Engineer: The target is a hemerythrin-like domain-containing protein from Pseudomonadota.

Target sequence: MLNISEPQQFASWEQPIEMLYACHGKVKRFCRQLSLLPSYLEKHGINQAVQNDVKQILTYFNQAAPLHHDDEEKDFFPTLLAHIPPHLAEQTLQNIRLLEQEHLLLHQNWAKLRRLLEDLSAGEIDRIDQTEVDRFIAGYDRHIALEEPLFELGRQYIPVHLLQDIGEIMAMRRK

Starting minibinder: SKRKRFVFRQGGYTFDVLIDIDNLEEGLKKLKVSVNFYLEQGADNDEEEEFLQKLRDKIDKLLK

The two are predicted to dock like this:
């Protein structure tokens, strides 16, 4: 497949907002791969391309996604709430509580899809129902759409030195 | 503290960030954590993985 995208620039933990967006970029790409997987399996079966994609998807959602949710729940959201202007505070709190509840649902939906992907990779099944994939993808689409405006509020209202502190904590979480 | 650009470009990919040169070892270790973040999430394709692995190798070489 031709790579026709613009040159990709990677951020560092000195730019914690950009790193939070980077996680969402990965989710969007993996969700696109998942959306195509059921029809791909019907047409081509299990091959090395499927095995490679499933491995990457399993790695991300098993290991990286929980760390991303921790970054948000333990560091970014509390800091945003501490600095959001009063006239935005109630709505921001309501959105954060909803997002944290959605993290639990996303974990539950992942647990179901993960087992199917593990069985697929092991050769125990050779098809995945589009409905299982669509349920998982739809949860993330709504989640990301609600969450990214909060990243922009953080960029606007969180003092730069506190963003740098958050970046340090996020980096240390992954050591 | 003094900061300088650390730049690595290959195959349409770019890593271009500021690092703290007053404590260069710690600055490079922090960059390595950032690169490992991308590798642990899984690269999108073989070209991105090669870029990230070469970047990590460059950082490791500078740490030694």
């Amino acid at each position: 497949m031709l790579n026709i995208s613009e040159p990709q620039q990677f951020a560092s933990w000195e730019q914690p907002i950009e790193m939070l967006y980077a996680c969402h970029g990965k989710v969007k790409r993996f969700c696109r791969q998942l959306s195509l997987l059921p029809s791909y399996l019907e047409k081509h079966g299990i091959n090395q391309a499927v095995q490679n994609d499933v491995k990457q998807i399993l790695t991300y959602f098993n290991q990286a996604a929980p760390l991303h949710h921790d970054d948000e729940e333990k560091d970014f959201f509390p800091t945003l709430l501490a600095h959001i202007p009063p006239h935005l505070a109630e709505q921001t709190l309501q959105n954060i509580r909803l997002l944290e509840q959605e993290h639990l649902l996303l974990h539950q939906n992942w647990a179901k899809l993960r087992r199917l992907l593990e069985d697929l990779s092991a050769g125990e099944i050779d098809r995945i129902d589009q409905t299982e994939v669509d349920r998982f993808i739809a949860g993330y689409d709504r989640h990301i759409a609600l969450e990214e405006p909060l990243f922009e509020l953080g960029r606007q209202y969180i003092p730069v030195h506190l963003l740098q502190d958050i970046g340090e904590i996020m980096a240390m979480r992954r050591k | 503290s003094k900061r300088k650009r650390f730049v690595f470009r290959q195959g349409g990919y770019t890593f271009d960030v500021l690092i703290d040169i007053d404590n260069l070892e710690e600055g490079l270790k922090k960059l390595k954590v950032s690169v490992n973040f991308y590798l642990e999430q899984g690269a999108d394709n073989d070209e991105e993985e090669e870029f990230l692995q070469k970047l990590r190798d460059k950082i490791d070489k500078l740490l030694k």

Analyst: All structures and binding outcomes here are predicted, not measured.

Engineer: What do F37Y and Y38W do in the binder's first helix?

Analyst: Computed binding is about the same, so the starting design stays. Y37 loses the target's C23. W38 reaches the target's A22 and K26 and keeps the hydrogen bond to its A11 backbone. Gains and losses may cancel.

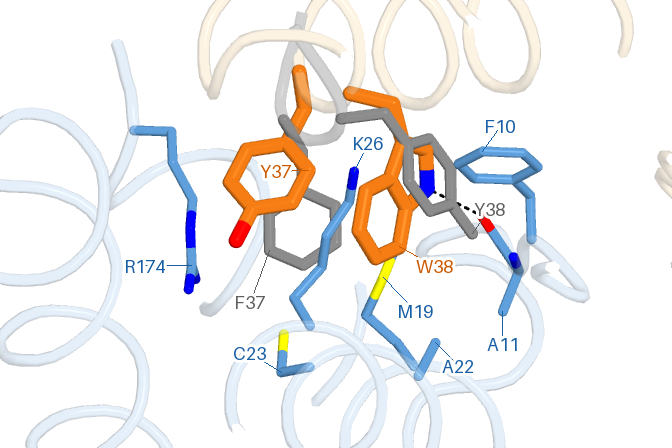
F37Y and Y38W near target M19, C23 and K26, with old side chains gray, new ones orange and target residues blue. Throughout, dashed lines are the polar contacts of just the one model drawn; the text goes by what most predictions agree on, which may be fewer bonds.

Engineer: What about Y38I with Q41L, in the following loop?

Analyst: The variant ranks worse, with no reliable placement on the target. Y38 lay against target F10, A11 and M19, and Q41 against target K26 and Y60. Both replacements lack side-chain hydrogen bonding, but either could be responsible.

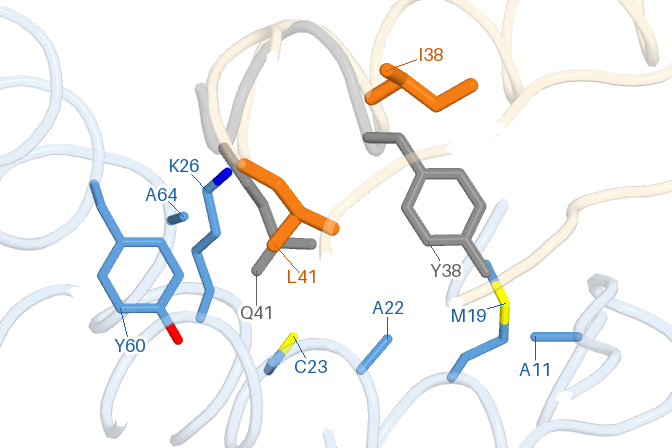
Y38I and Q41L near target A11, M19, K26 and Y60.

Engineer: And D16S in the second strand, with L31F in the first helix?

Analyst: Predicted affinity is far higher, making this the best design so far. D16 only grazed the target, whereas S16 pairs backbone to backbone with target F10. Binder L18 also gains a backbone hydrogen bond to target E14. F31 makes no lasting contact, so improved strand pairing is a plausible cause, though this variant cannot separate the substitutions.

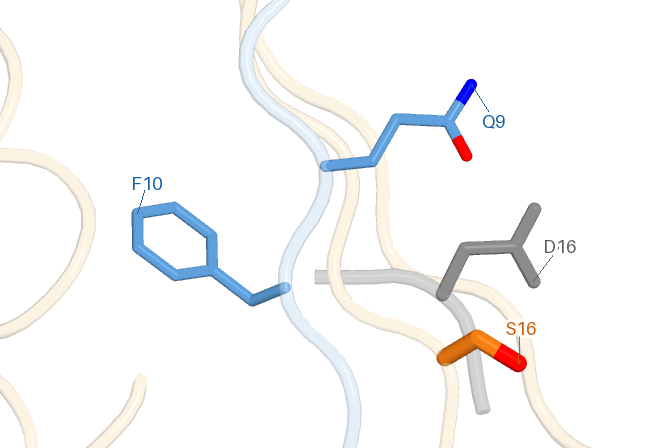
D16S beside target Q9 and F10.

Engineer: How does the loop substitution E40L fare?

Analyst: Computed binding goes down sharply. E40 hardly met the target, and L40 now rests on its R174. However, binder S16 loses its pairing with target F10, and binder F37 leaves target W13. The new contact may shift the binder out of position.

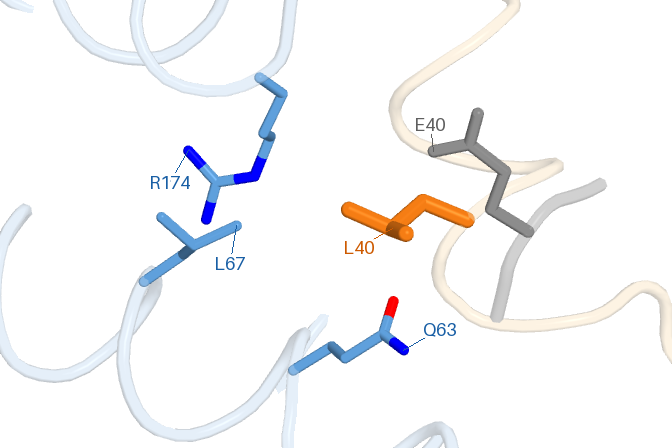
E40L near target Q63, L67 and R174.

Engineer: What happens with Y13F, in the second strand?

Analyst: It is computed to be favorable and is carried forward. Either ring lies against target Q8 and F10, so the hydroxyl seems dispensable. Binder S16 and S34 gain hydrogen bonds to target S12 and W13, respectively, perhaps because the strand settles better.

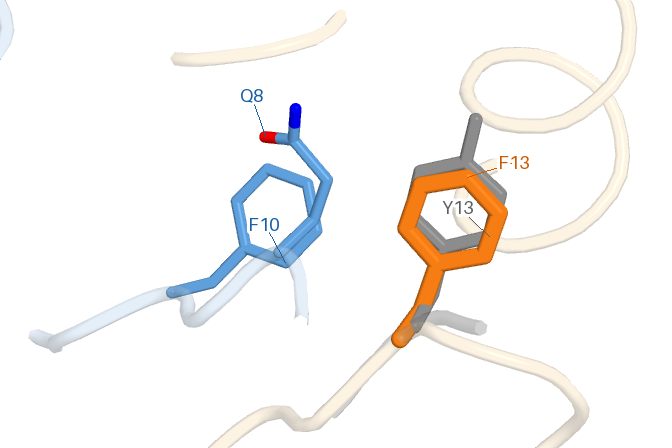
Y13F beside target Q8 and F10.

Engineer: And Y38W by itself?

Analyst: It is inferior by the score. Tryptophan keeps tyrosine's contacts and adds target A22 and K26, but the salt bridge from binder R5 to target E14 disappears, as does binder S16's bond to target S12. The larger ring may displace the neighboring strands.

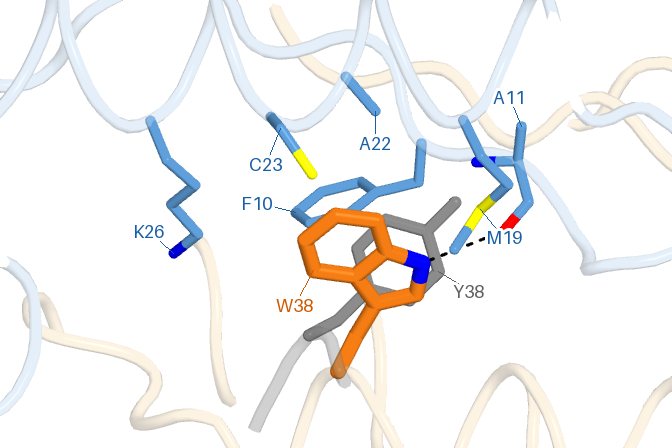
Y38W near target F10, M19, A22 and K26.

Engineer: What comes of L18E in the second strand, with I21A in a loop?

Analyst: Predicted affinity is much lower. L18 lay against target E14 and hydrogen-bonded to it through the backbone. E18 scarcely reaches it, plausibly because like charges repel. Binder position 21 has no consistent target contact, although trimming it could affect the fold.

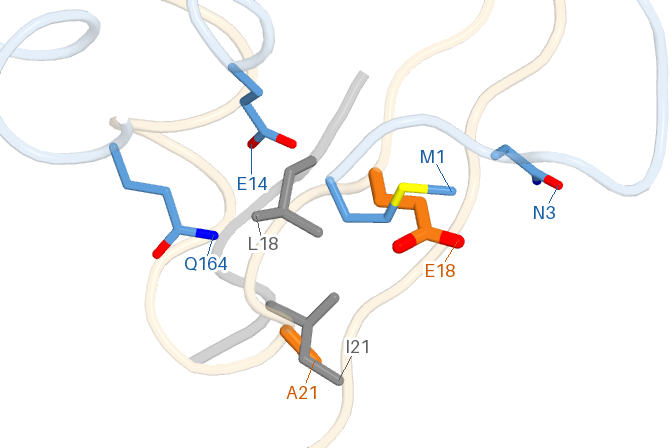
L18E and I21A, with target E14 and Q164.

Engineer: What if S16D restores the original aspartate?

Analyst: Computed binding goes down. The backbone hydrogen bonds to target F10 and S12 vanish, along with binder L18's bond to target E14. This isolates position 16 and supports serine's part in the earlier gain, probably as a small, neutral residue that lets the strands meet.

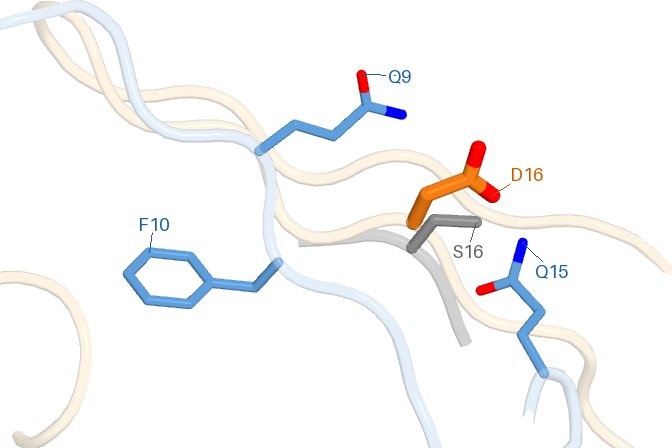
S16D near target Q9, F10 and Q15.

Engineer: How about E48W in the second helix?

Analyst: It ranks far worse, and no dependable complex emerges. E48 lay against target F10 and formed a salt bridge with target K26. Tryptophan removes that charge and may crowd the site.

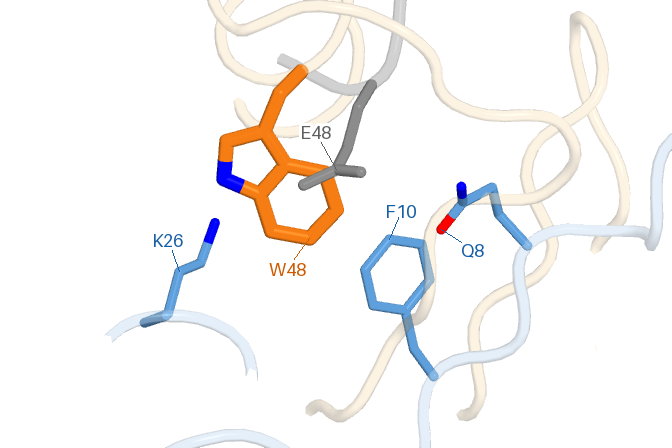
E48W laid onto the earlier design's pose, near target Q8, F10 and K26.

Engineer: And Q41E together with E48Q?

Analyst: The pair is computed to be strongly unfavorable, leaving the binding mode uncertain. It removes E48's charge beside target K26 and puts one where Q41 met target K26, Y60 and A64. An acid may suit that partly nonpolar patch poorly, but neither substitution is isolated.

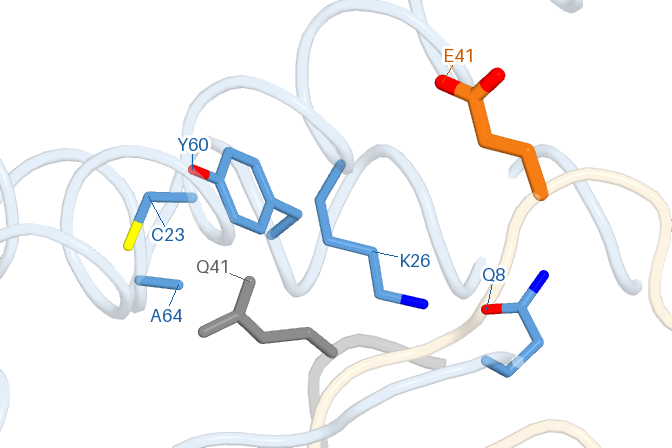
Q41E laid onto the earlier design's pose, near target K26, Y60 and A64.

Engineer: What do V7K in the first strand and the loop substitution D44N give?

Analyst: The variant is superior by the score and becomes the best design so far. Binder position 7 stays off the interface. D44 formed salt bridges with target K26 and R29, while N44 just hydrogen-bonds to R29. Target K26 leaves its salt bridge with binder E48 and meets binder F37, through packing and a backbone hydrogen bond. That rearrangement may help, though the credit cannot be divided.

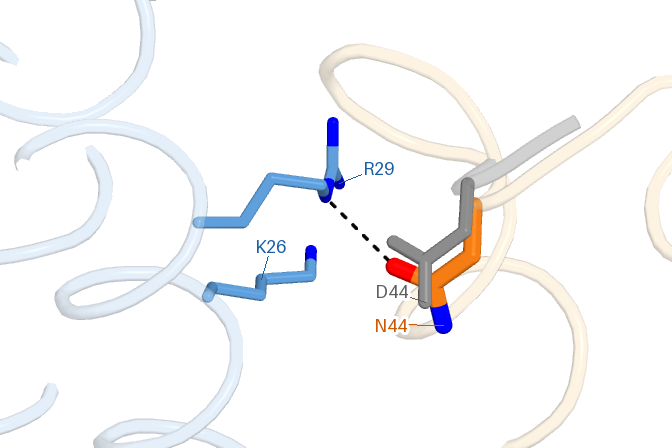
D44N beside target K26 and R29.

Engineer: How does E48W do on this background?

Analyst: Predicted affinity is far lower, again without a trustworthy pose. Here E48 touches target F10 but has no salt bridge to lose, which points toward bulk as the problem.

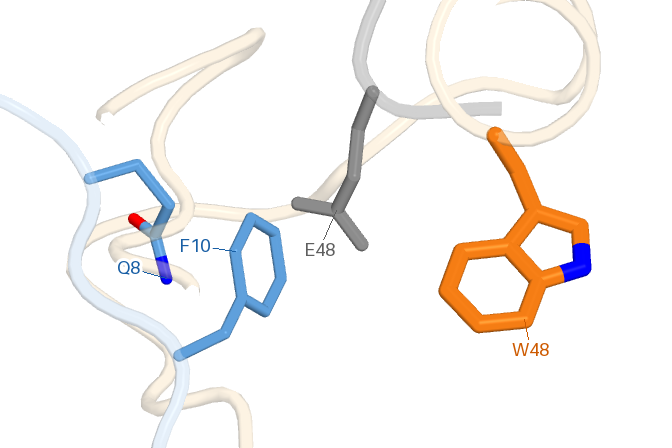
E48W laid onto the earlier design's pose, near target Q8 and F10.

Engineer: What about F15W and S16R in the second strand?

Analyst: Computed binding drops steeply, and the binder finds no convincing position. F15 rested on target F10, and S16 bonded through its backbone to target F10 and S12. Either larger side chain could obstruct the pairing.

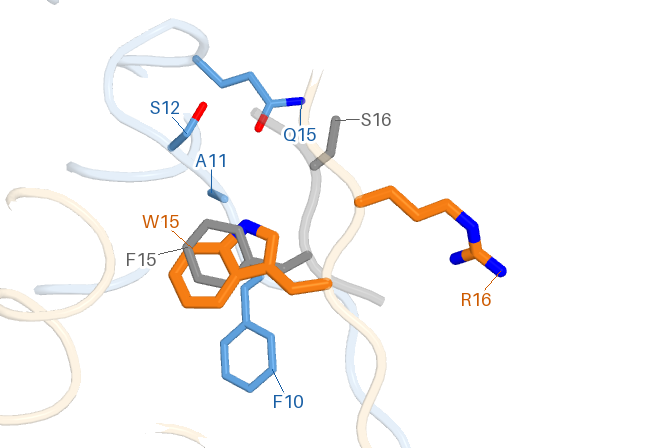
F15W and S16R near target F10, A11 and S12.

Engineer: And K30R with F37T, in the first helix?

Analyst: They rank much worse, with no reliable complex. Arginine could in principle keep K30's salt bridge to target E168. Threonine is too small to cover target W13, M19, A22, C23 and K26 as F37 did, making it the likelier culprit, though not a proven one.

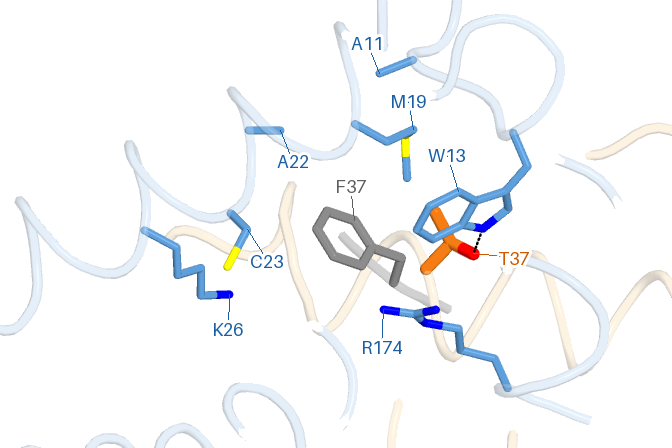
F37T near target W13, M19, C23 and K26.

Engineer: What follows from V17H in the second strand and A43D in the loop?

Analyst: The combination is computed to be unfavorable. A43 only brushed target R29, and D43 gains salt bridges with target K26 and R29. But H17 lies on target E14, where valine lay on target S12, and binder S16 loses its backbone bonds. Weaker strand pairing may outweigh the charge attraction.

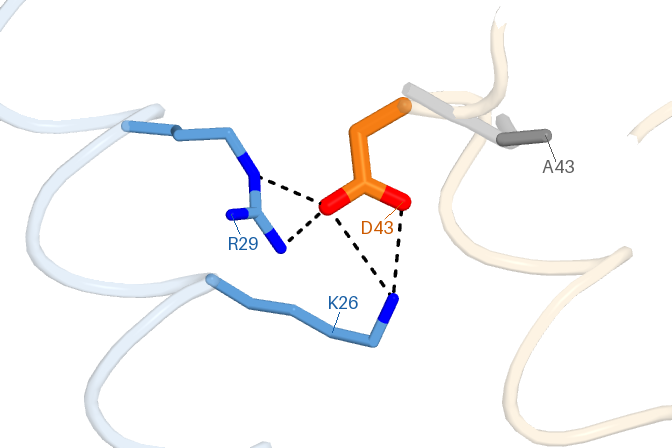
A43D beside target K26 and R29.

Engineer: And L18I with A43L?

Analyst: This variant is far inferior by the score. L43 gains contact with target R29, F30 and Q33. I18 still touches target E14 but loses the backbone hydrogen bond, and binder G12 unpairs from target Q8. Again, added loop contact may not make up for a disturbed strand.

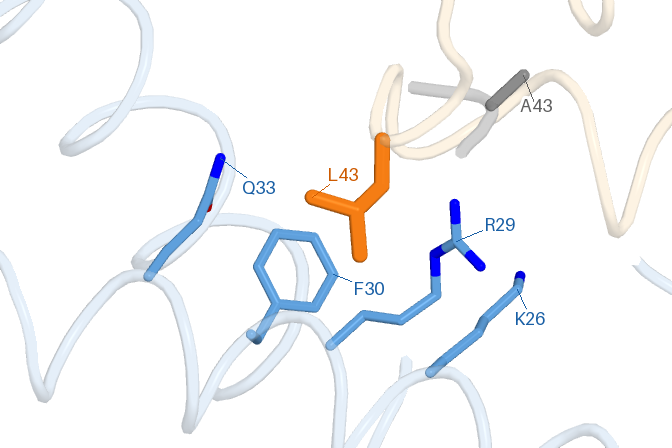
A43L near target R29, F30 and Q33.

Engineer: What does F51V do in the second helix?

Analyst: Predicted affinity falls a long way, and the pose becomes uncertain. F51 was among the binder residues surrounding target F10. Valine probably leaves a gap there, and might also loosen the binder's core.

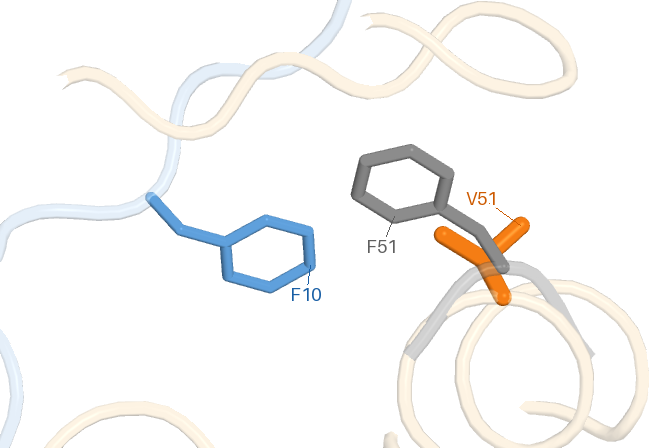
F51V beside target F10.

Engineer: How about L18N with F37Q?

Analyst: They rank far worse, with no credible placement. Polar amides replace the leucine on target E14 and the ring spanning target W13, M19 and C23. Lost nonpolar packing at either site could explain it.

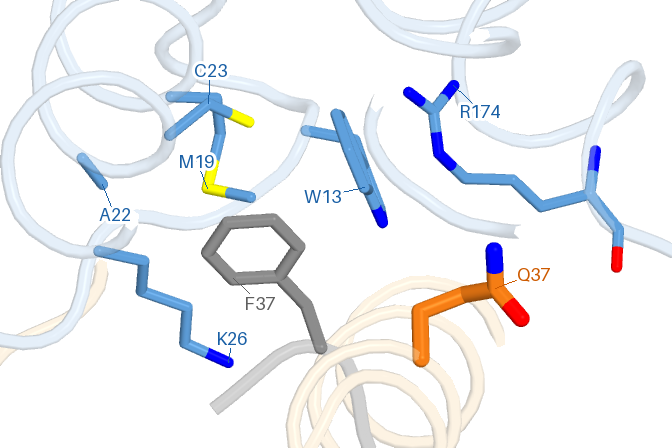
F37Q near target W13, M19 and C23.

Engineer: And F13R with N44D?

Analyst: Computed binding goes down heavily. R13 still touches target Q8 and F10, adding a hydrogen bond to Q8. D44 regains salt bridges with target K26 and R29, while binder F37 loses K26. Losing the ring, undoing the arrangement around K26, or both may be responsible.

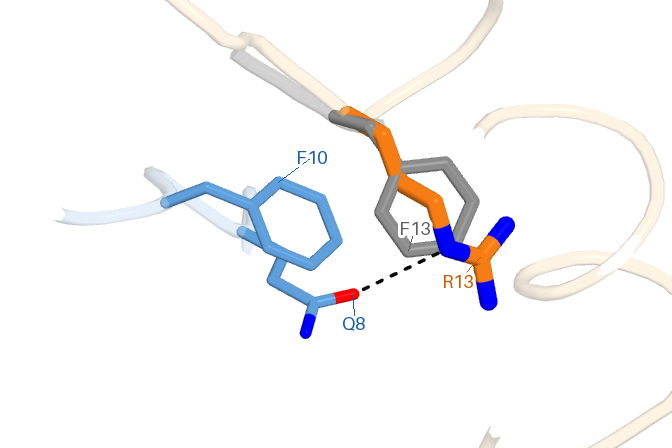
F13R beside target Q8 and F10.

Engineer: Which design is best overall?

Analyst: The one carrying V7K, Y13F, D16S, L31F and D44N. It ranks far better than the start, and its interface is confidently predicted.

Final sequence: SKRKRFKFRQGGFTFSVLIDIDNLEEGLKKFKVSVNFYLEQGANNDEEEEFLQKLRDKIDKLLK

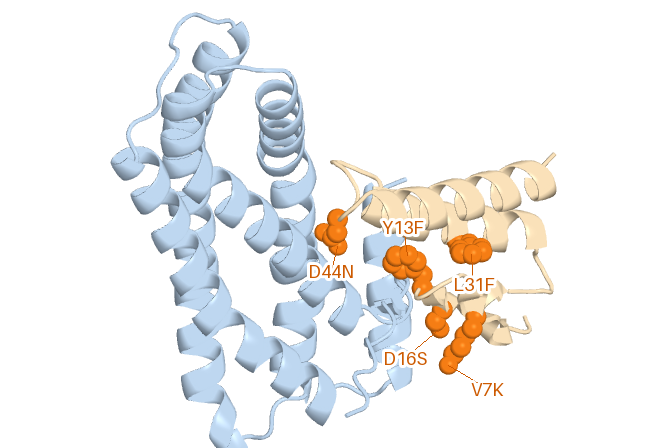
The final complex, with the target pale blue, the binder pale orange and side chains that differ from the start as orange spheres.

Engineer: What does this target want from a binder?

Analyst: The predictions favor a strand running along target Q8 to E14, with backbone hydrogen bonds from binder G12, T14, S16 and L18. Small, neutral serine suits position 16 better than aspartate. Target F10 is surrounded by binder F13, F15, Y38, E48, F51 and L52, where phenylalanine is preferred to tyrosine at 13 and to valine at 51.

They also favor an aromatic ring at binder position 37, over target M19 and C23, and leucine at 18, although those positions changed only in paired substitutions. Binder R5 and K30 supply positive charges for target E14 and E168, while neutral, polar Q41 and N44 meet target K26 and R29.

The things to avoid are tryptophan at binder position 48, tryptophan alone at 38, and leucine at 40. Across these predictions, extra packing or salt bridges do not pay when the strand's backbone hydrogen bonds are lost.